The target is a thioredoxin domain-containing protein from Pseudomonadota.

Target sequence: MPEIVVSDLSQLETAINESPAVLAYFSGPNCNVCKVVKPKILELLKSQFPQMDLYYVDCDALPQAASQYGVLSIPAVALFFDRKETKRLVRTFSIGELEQAISRPYELLFTD

Starting antibody Fv, numbered sequentially along each chain: VH: QVQLQQSGADLVRPGASVKLSCTASGFSISSHLMHWVKQRPEQGLEWIGRIIIALGTKKYAPKFQDKATLTADTSSNTAYLQLSSLTSEDTAVYYCGRNFFLLSWGQGTTLTVSS VL: DIVMTQSQKLMSTSVGDRVSITCKASQIVRTYLAWYQQKPGQSPKPLIYLATTRHTGVPDRFTGSGSGTDFTLTINNVQSDDLADYFCLQAYSDPATFGAGTKLELK

The two are predicted to dock like this:
């Protein structure tokens, strides 16, 4: 549920290995689409997936994100459940696509 | 109704291996997370690990990394815990459970390791 | 490993009382906390998950509260059937870890 602004990529790596559910959001300060998409992702997580954390990565501040996570364009979302990347969405995706990508793995972990 | 039926009590010698079973009814193990837990009177409850077939993941507590192997057979809807190189410290009741928060538990299997 | 501490190992109570059982995590576990009841010779029975959500069929006199590191299971209007051991579990960080338990008995 909370947004966590990543100060270095080791913080994201730790979160992936420790948290059961992580959304990594790769963005940048000069990406106008990224700025529009982020509040929509946060509202989706708050309303439907409250156990999932968003980790915000500024790819201009952390340029090694491209090599370490294979991020070639922004916005990008990488989903991690049980420490495994289950889905990646890049550039042009809808909130509906994101919701569908989260729903099944999230249900495996948190819904009975 | 959801049920987890575990294999019966077992008496084994030190150094052997054993494979404990947990058969599910009322749900498919391929669609759920399965845990294994060890209980001893003086040590309490200890998490052994989990298997999530749908995600293809298995995780073990560090102390069980070289002791336990989790497998599953979806055709028989059965999860397995294999314990190797048994010692007296492996004498315990072993539970399987379903769901990330262990919201269904099997009845337990008593394992006794004795010379 | 995250240590889950239940500081009260034994609590004495009377039927009709309100009892609070505490569980403290050595690190933040957010809301990834569950509570179980266990009676002799039985497997644990789930009571609460996600810190506050009652499992199906659990009476509403059982309530969970807390987040982060400090958690409480409250039993209102204790009944003789509630006399058991109570354990917490954190499922945030691997390995998942249990508290040592709190036994609830009658005065």
């Amino acid at each position: 549920m909370p947004e966590i602004v990543v100060s270095d990529l080791s913080q994201l790596e730790t979160a992936i290995n420790e948290s059961p559910a992580v959304l990594a959001y790769f963005s940048g300060p000069n990406c106008n689409v990224c700025k529009v998409v982020k509040p929509k992702i946060l509202e989706l997580l708050k309303s439907q997936f409250p156990q999932m954390d968003l980790y915000y990565v500024d790819c201009d501040a952390l340029p090694q994100a491209a090599s370490q996570y294979g991020v070639l364009s922004i916005p990008a979302v990488a989903l991690f459940f049980d420490r495994k990347e289950t889905k990646r969405l890049v550039r042009t995706f809808s909130i509906g696509e994101l919701e569908q990508a989260i729903s099944r793995p999230y249900e495996l972990l948190f819904t009975d | 109704q959801v049920q987890l039926q575990q294999s019966g009590a077992d008496l084994v010698r030190p150094g052997a291996s054993v494979k404990l079973s947990c058969t599910a009814s009322g749900f498919s193990i391929s669609s759920h997370l399965m845990h294994w837990v060890k209980q001893r009177p003086e040590q309490g409850l200890e998490w052994i690990g989990r298997i999530i077939i749908a995600l293809g993941t298995k995780k073990y507590a560090p102390k069980f990394q070289d002791k336990a192997t989790l497998t599953a057979d979806t055709s028989s809807n059965t999860a397995y815990l294999q314990l190797s190189s048994l010692t007296s410290e492996d004498t315990a009741v072993y539970y399987c459970g379903r769901n990330f928060f262990l919201l269904s538990w099997g009845q337990g299997t008593t394992l006794t390791v004795s010379s | 490993d995250i240590v889950m501490t239940q500081s009260q190992k034994l609590m004495s109570t009377s039927v009709g009382d309100r009892v609070s059982i505490t569980c403290k995590a050595s690190q933040i576990v957010r809301t990834y906390l569950a509570w179980y009841q266990q009676k002799p010779g039985q497997s644990p029975k789930p009571l609460i998950y996600l810190a506050t959500t009652r499992h199906t069929g659990v009476p509403d006199r059982f309530t969970g509260s807390g987040s982060g590191t400090d958690f409480t299971l409250t039993i209102n209007n204790v009944q003789s059937d509630d006399l058991a051991d109570y354990f917490c579990l954190q499922a945030y960080s691997d390995p998942a870890t249990f508290g040592a338990g709190t036994k609830l008995e009658l005065k």

All structures and binding effects here are computed predictions, not measurements.

Should leucine in place of heavy-chain Phe100, which rests against target Pro20, Leu109 and Phe110, go into affinity maturation?

Result: Yes; predicted binding improves, and this becomes the parent. Leucine meets the same hydrophobic residues, so the contacts leave the gain unexplained.

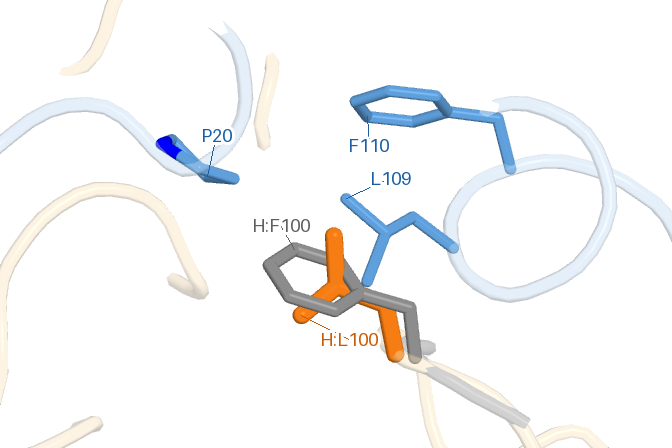
Leucine in place of heavy-chain Phe100, with the old side chain gray, the new one orange, and target Pro20, Leu109 and Phe110 blue. Dashes in these pictures mark polar contacts in a single prediction; the text counts only contacts that most of the models share.

Could aspartate in place of heavy-chain Asn99, which hydrogen-bonds to the target's Thr111 backbone, cost some grip?

Result: Yes, the predicted grip loosens greatly, and the parent stays. No reliable bound arrangement emerges. Aspartate lacks asparagine's hydrogen-bond donor and may repel target Asp112.

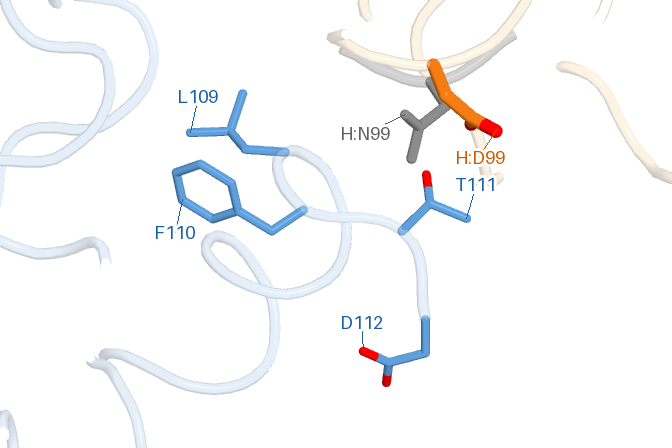
Aspartate in place of heavy-chain Asn99, near target Thr111 and Asp112.

What is expected of leucine in place of light-chain Tyr92, which touches target Ser19 and Pro20 and bonds through backbone to Arg83?

Result: Predicted binding is about unchanged, so tyrosine stays. Leucine only grazes these residues, suggesting that the ring contributes little in this parent.

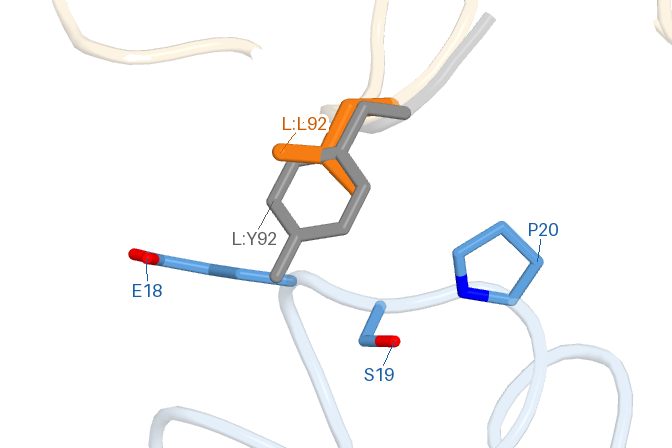
Leucine in place of light-chain Tyr92, beside target Glu18, Ser19 and Pro20.

Should asparagine in place of light-chain Thr31, which hydrogen-bonds to target Gln51, be adopted?

Result: Yes; modelled binding improves, and the edit joins the parent. The bond persists, though heavy-chain Leu100 loses target Leu109. An amide may pair better with glutamine, but the contacts show no clear gain.

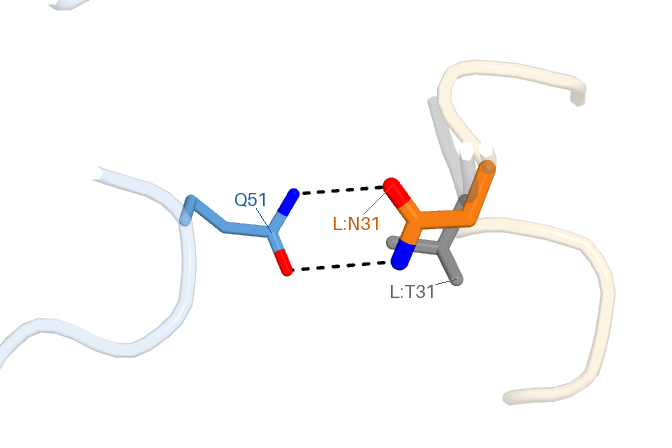
Asparagine in place of light-chain Thr31, with target Gln51.

Could leucine in place of light-chain Ala91, which brushes target Pro20, loosen the hold?

Result: Yes, the predicted hold weakens, so alanine stays. Leucine makes no firmer contact, and its bulk may crowd the antibody's own loops.

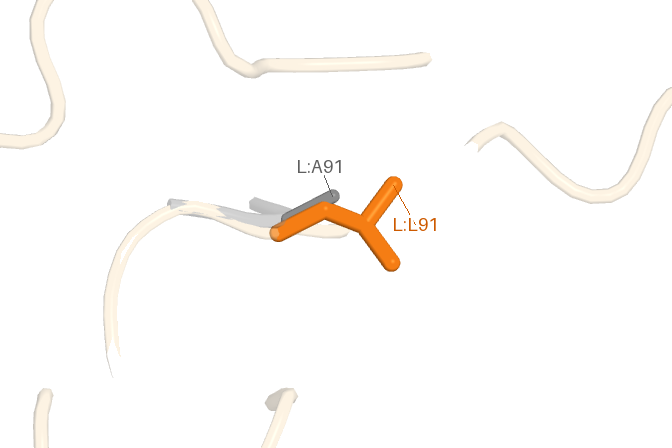
Leucine in place of light-chain Ala91, with no target residue close enough to draw.

What is expected of tyrosine in place of heavy-chain Ile52 together with glutamate in place of heavy-chain Lys59, both old residues lying against target Asp82?

Result: Binding is expected to be much diminished; neither is kept. Tyrosine still meets Asp82, glutamate finds no lasting partner, and heavy-chain Ala54 and Leu55 lose target Leu108. Either added bulk or charge repulsion could be responsible.

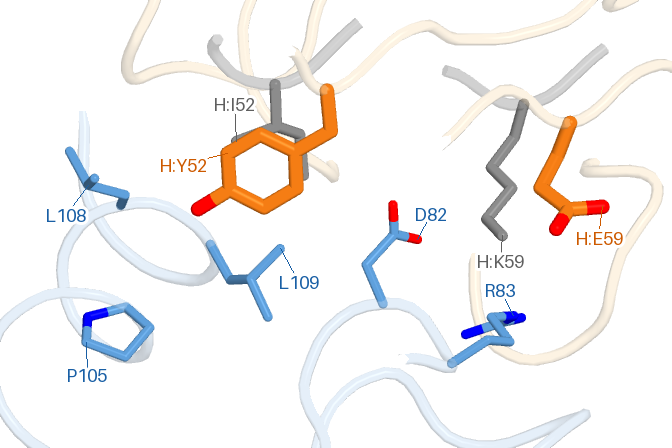
Tyrosine and glutamate in place of heavy-chain Ile52 and Lys59, near target Asp82, Arg83 and Leu108.

Should asparagine in place of heavy-chain Arg50, which forms a salt bridge with target Asp82 but sits near the like-charged Arg83, go forward?

Result: No; predicted binding falls sharply. Asparagine hardly reaches Asp82. Heavy-chain Lys59 takes up a salt bridge there, but apparently cannot replace the long, charged arginine.

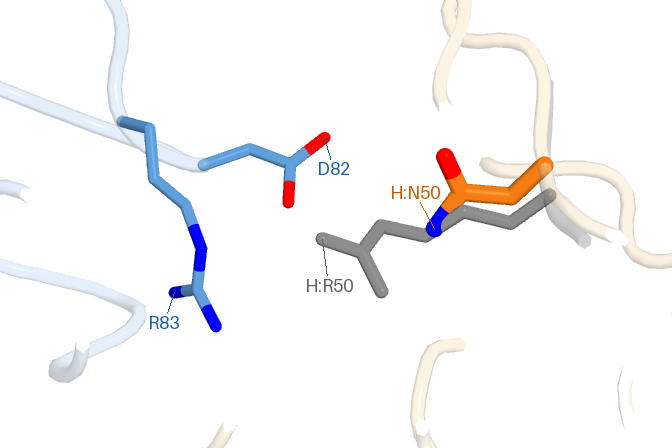
Asparagine in place of heavy-chain Arg50, with target Asp82 and Arg83.

Could threonine in place of light-chain Ser93, which skims target Glu18 and Arg83, cost any grip?

Result: No, the computed grip stays about as before, and the parent stands. Threonine only skims Glu18, so its extra methyl seems to add little.

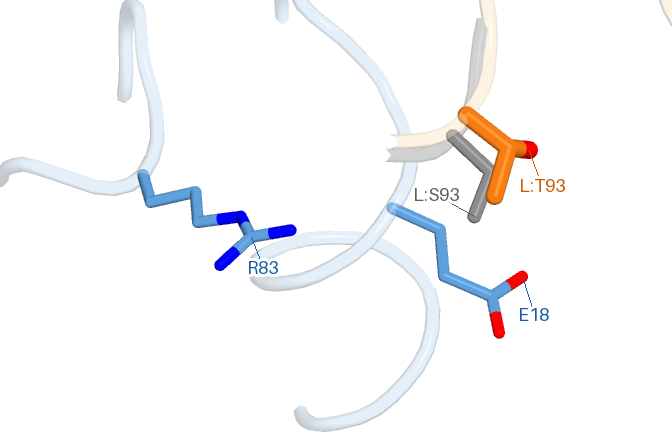
Threonine in place of light-chain Ser93, near target Glu18 and Arg83.

What is expected of isoleucine, serine and arginine in place of heavy-chain Leu55, Thr57 and Leu100, respectively? Leu55 contacts target Phe81, Lys84 and Leu108; Thr57 hydrogen-bonds to target Asp82 and touches Lys84; Leu100 meets target Pro20 and Phe110.

Result: Predicted binding is far weaker; all are dropped. The complex cannot be modelled with confidence. Burying arginine's charge in a hydrophobic patch is a plausible cause, but no edit is isolated.

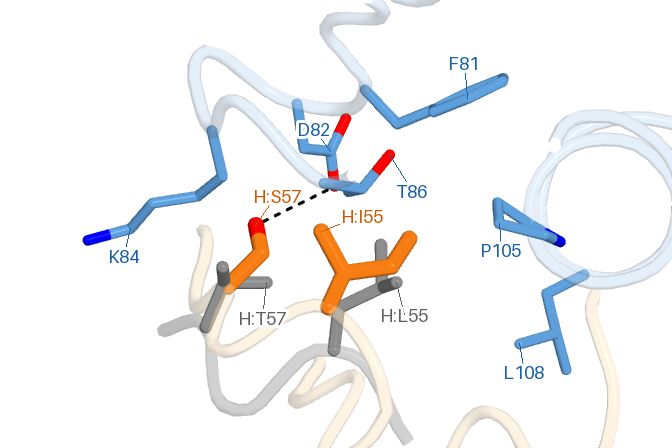
Isoleucine and serine in place of heavy-chain Leu55 and Thr57, near target Phe81, Asp82, Lys84 and Leu108.

Should proline in place of heavy-chain Leu33, phenylalanine in place of heavy-chain Leu100 and lysine in place of light-chain Thr53 advance together? Leu33 grazes target Leu108 and Leu109, Leu100 meets target Pro20 and Phe110, and Thr53 has no stable target contact.

Result: Yes; predicted binding improves, and all three enter the parent. Phenylalanine regains Leu109, proline still only grazes, and lysine finds no partner. Heavy-chain Ile52 gains target Leu108, and light-chain Arg30 bonds to the target's Pro50 backbone. The loops may settle differently, but no edit earns sole credit, especially as leucine earlier outperformed phenylalanine.

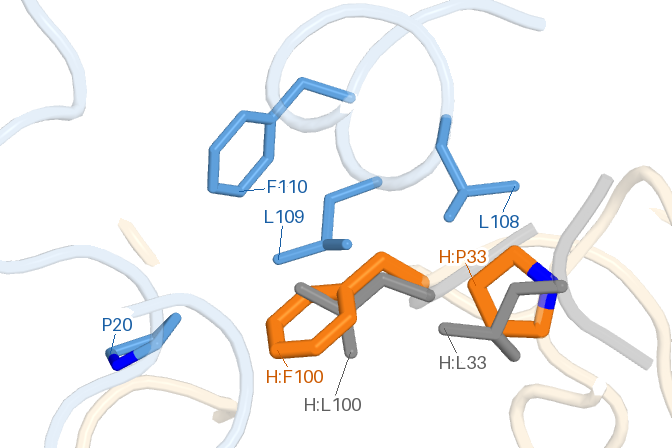
Phenylalanine and proline in place of heavy-chain Leu100 and Leu33, with target Pro20, Leu108, Leu109 and Phe110.

Could glycine in place of light-chain Tyr32, which lies against target Pro20 and Phe110 and hydrogen-bonds to Gln51, weaken the grip?

Result: Yes, the modelled grip loosens severely, so tyrosine stays. Glycine retains only a faint touch on Gln51. This spot probably needs tyrosine's combination of broad ring and polar tip.

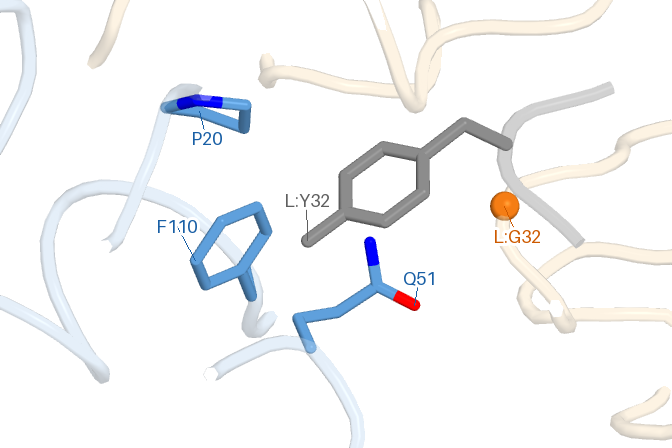
Glycine in place of light-chain Tyr32, with target Pro20, Gln51 and Phe110.

What is expected of lysine in place of heavy-chain Arg98, the salt-bridge partner of target Asp112?

Result: Computed binding is about unchanged, and arginine remains. Lysine preserves the bridge, although heavy-chain Phe100 loses target Phe110. Either positive side chain seems adequate.

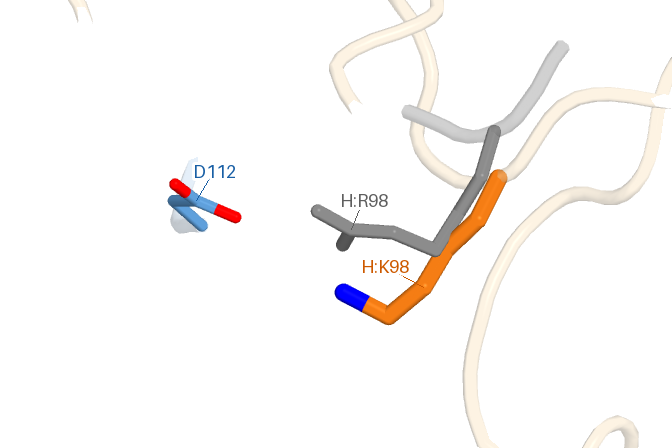
Lysine in place of heavy-chain Arg98, with target Asp112.

Should glutamate in place of heavy-chain Ser30, which just brushes target Leu108, be included?

Result: Optional; predicted binding seems unaffected, and the parent keeps serine. Glutamate makes no persistent contact, consistent with a position at the rim.

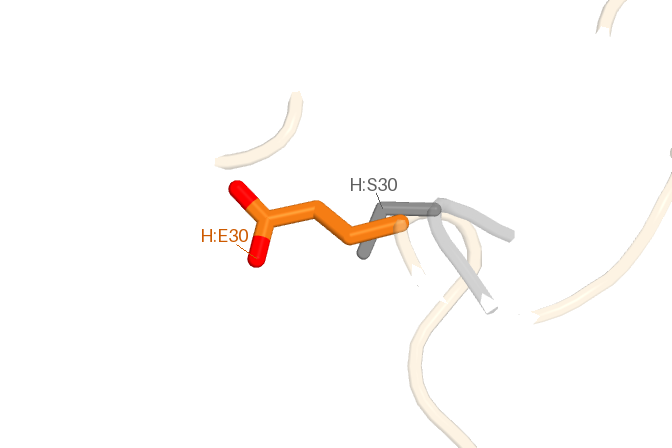
Glutamate in place of heavy-chain Ser30, with no target residue close enough to draw.

Could valine in place of light-chain Tyr92, which now rests on target Pro20 and hydrogen-bonds to Asp53, cost some grip?

Result: Yes, the predicted grip loosens, and tyrosine stays. Valine makes only a backbone hydrogen bond with target Arg83, and light-chain Arg30 loses target Pro2 and Pro50. Leucine was tolerated earlier, so valine may be too short, or tyrosine may matter more now that it reaches Asp53.

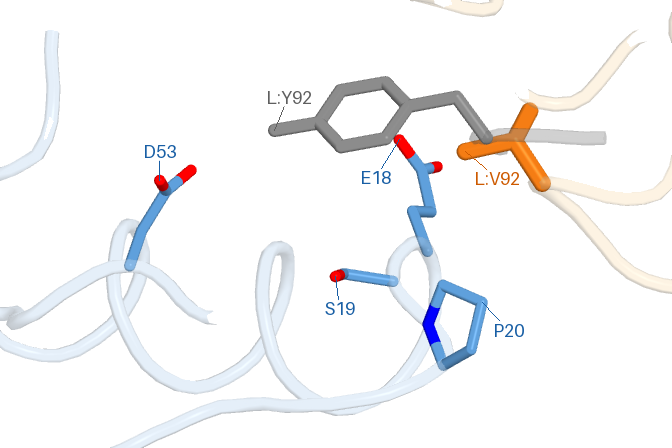
Valine in place of light-chain Tyr92, near target Pro20 and Asp53.

What is expected of threonine in place of light-chain Ser93 together with tryptophan in place of light-chain Asp94? Serine skims target Glu18, while aspartate sits near the like-charged target Asp82.

Result: Binding is predicted to improve; both are kept. Each presses against Glu18, and tryptophan adds a backbone-to-backbone hydrogen bond with it. Threonine alone made little difference in an earlier parent, which points tentatively to tryptophan adding surface and removing repulsion.

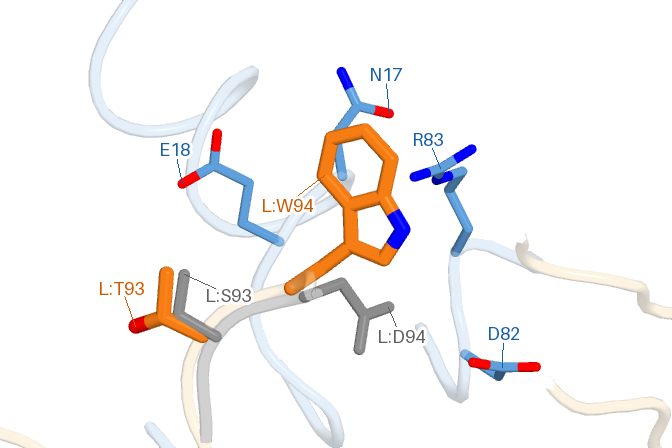
Threonine and tryptophan in place of light-chain Ser93 and Asp94, near target Glu18 and Asp82.

The best design, predicted to bind far better than the start, carries heavy-chain Pro33 and light-chain Asn31, Lys53, Thr93 and Trp94, with heavy-chain Phe100 restored.

Its sequence: VH: QVQLQQSGADLVRPGASVKLSCTASGFSISSHPMHWVKQRPEQGLEWIGRIIIALGTKKYAPKFQDKATLTADTSSNTAYLQLSSLTSEDTAVYYCGRNFFLLSWGQGTTLTVSS VL: DIVMTQSQKLMSTSVGDRVSITCKASQIVRNYLAWYQQKPGQSPKPLIYLATKRHTGVPDRFTGSGSGTDFTLTINNVQSDDLADYFCLQAYTWPATFGAGTKLELK

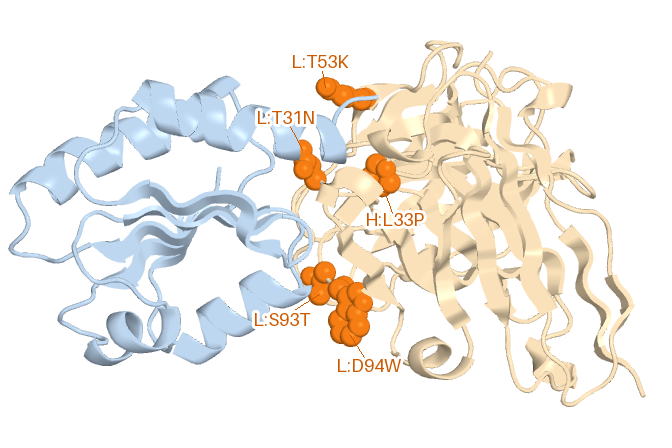
The final complex, with the target pale blue, the binder pale orange and side chains that differ from the start as orange spheres.

The predictions favor positive charge facing the target's aspartates: heavy-chain Arg50, accompanied by Lys59, at Asp82, and arginine or lysine at heavy-chain 98 for Asp112. They favor phenylalanine or leucine at heavy-chain 100 and tyrosine at light-chain 32 over the target's Pro20 and Phe110, while heavy-chain Ile52, Ala54 and Leu55 cover target Leu108. Neutral amides suit heavy-chain 99 and light-chain 31, bonding to target Thr111 and Gln51. Light-chain Tyr92 reaches target Asp53, and light-chain Thr93 with Trp94 suits target Glu18.

They disfavor aspartate at heavy-chain 99, asparagine at heavy-chain 50, bulk at light-chain 91, and trimming the light-chain tyrosines to Gly32 or Val92. Acid beside target Asp82 and charge in the hydrophobic patch also look risky, though both rest on combined edits.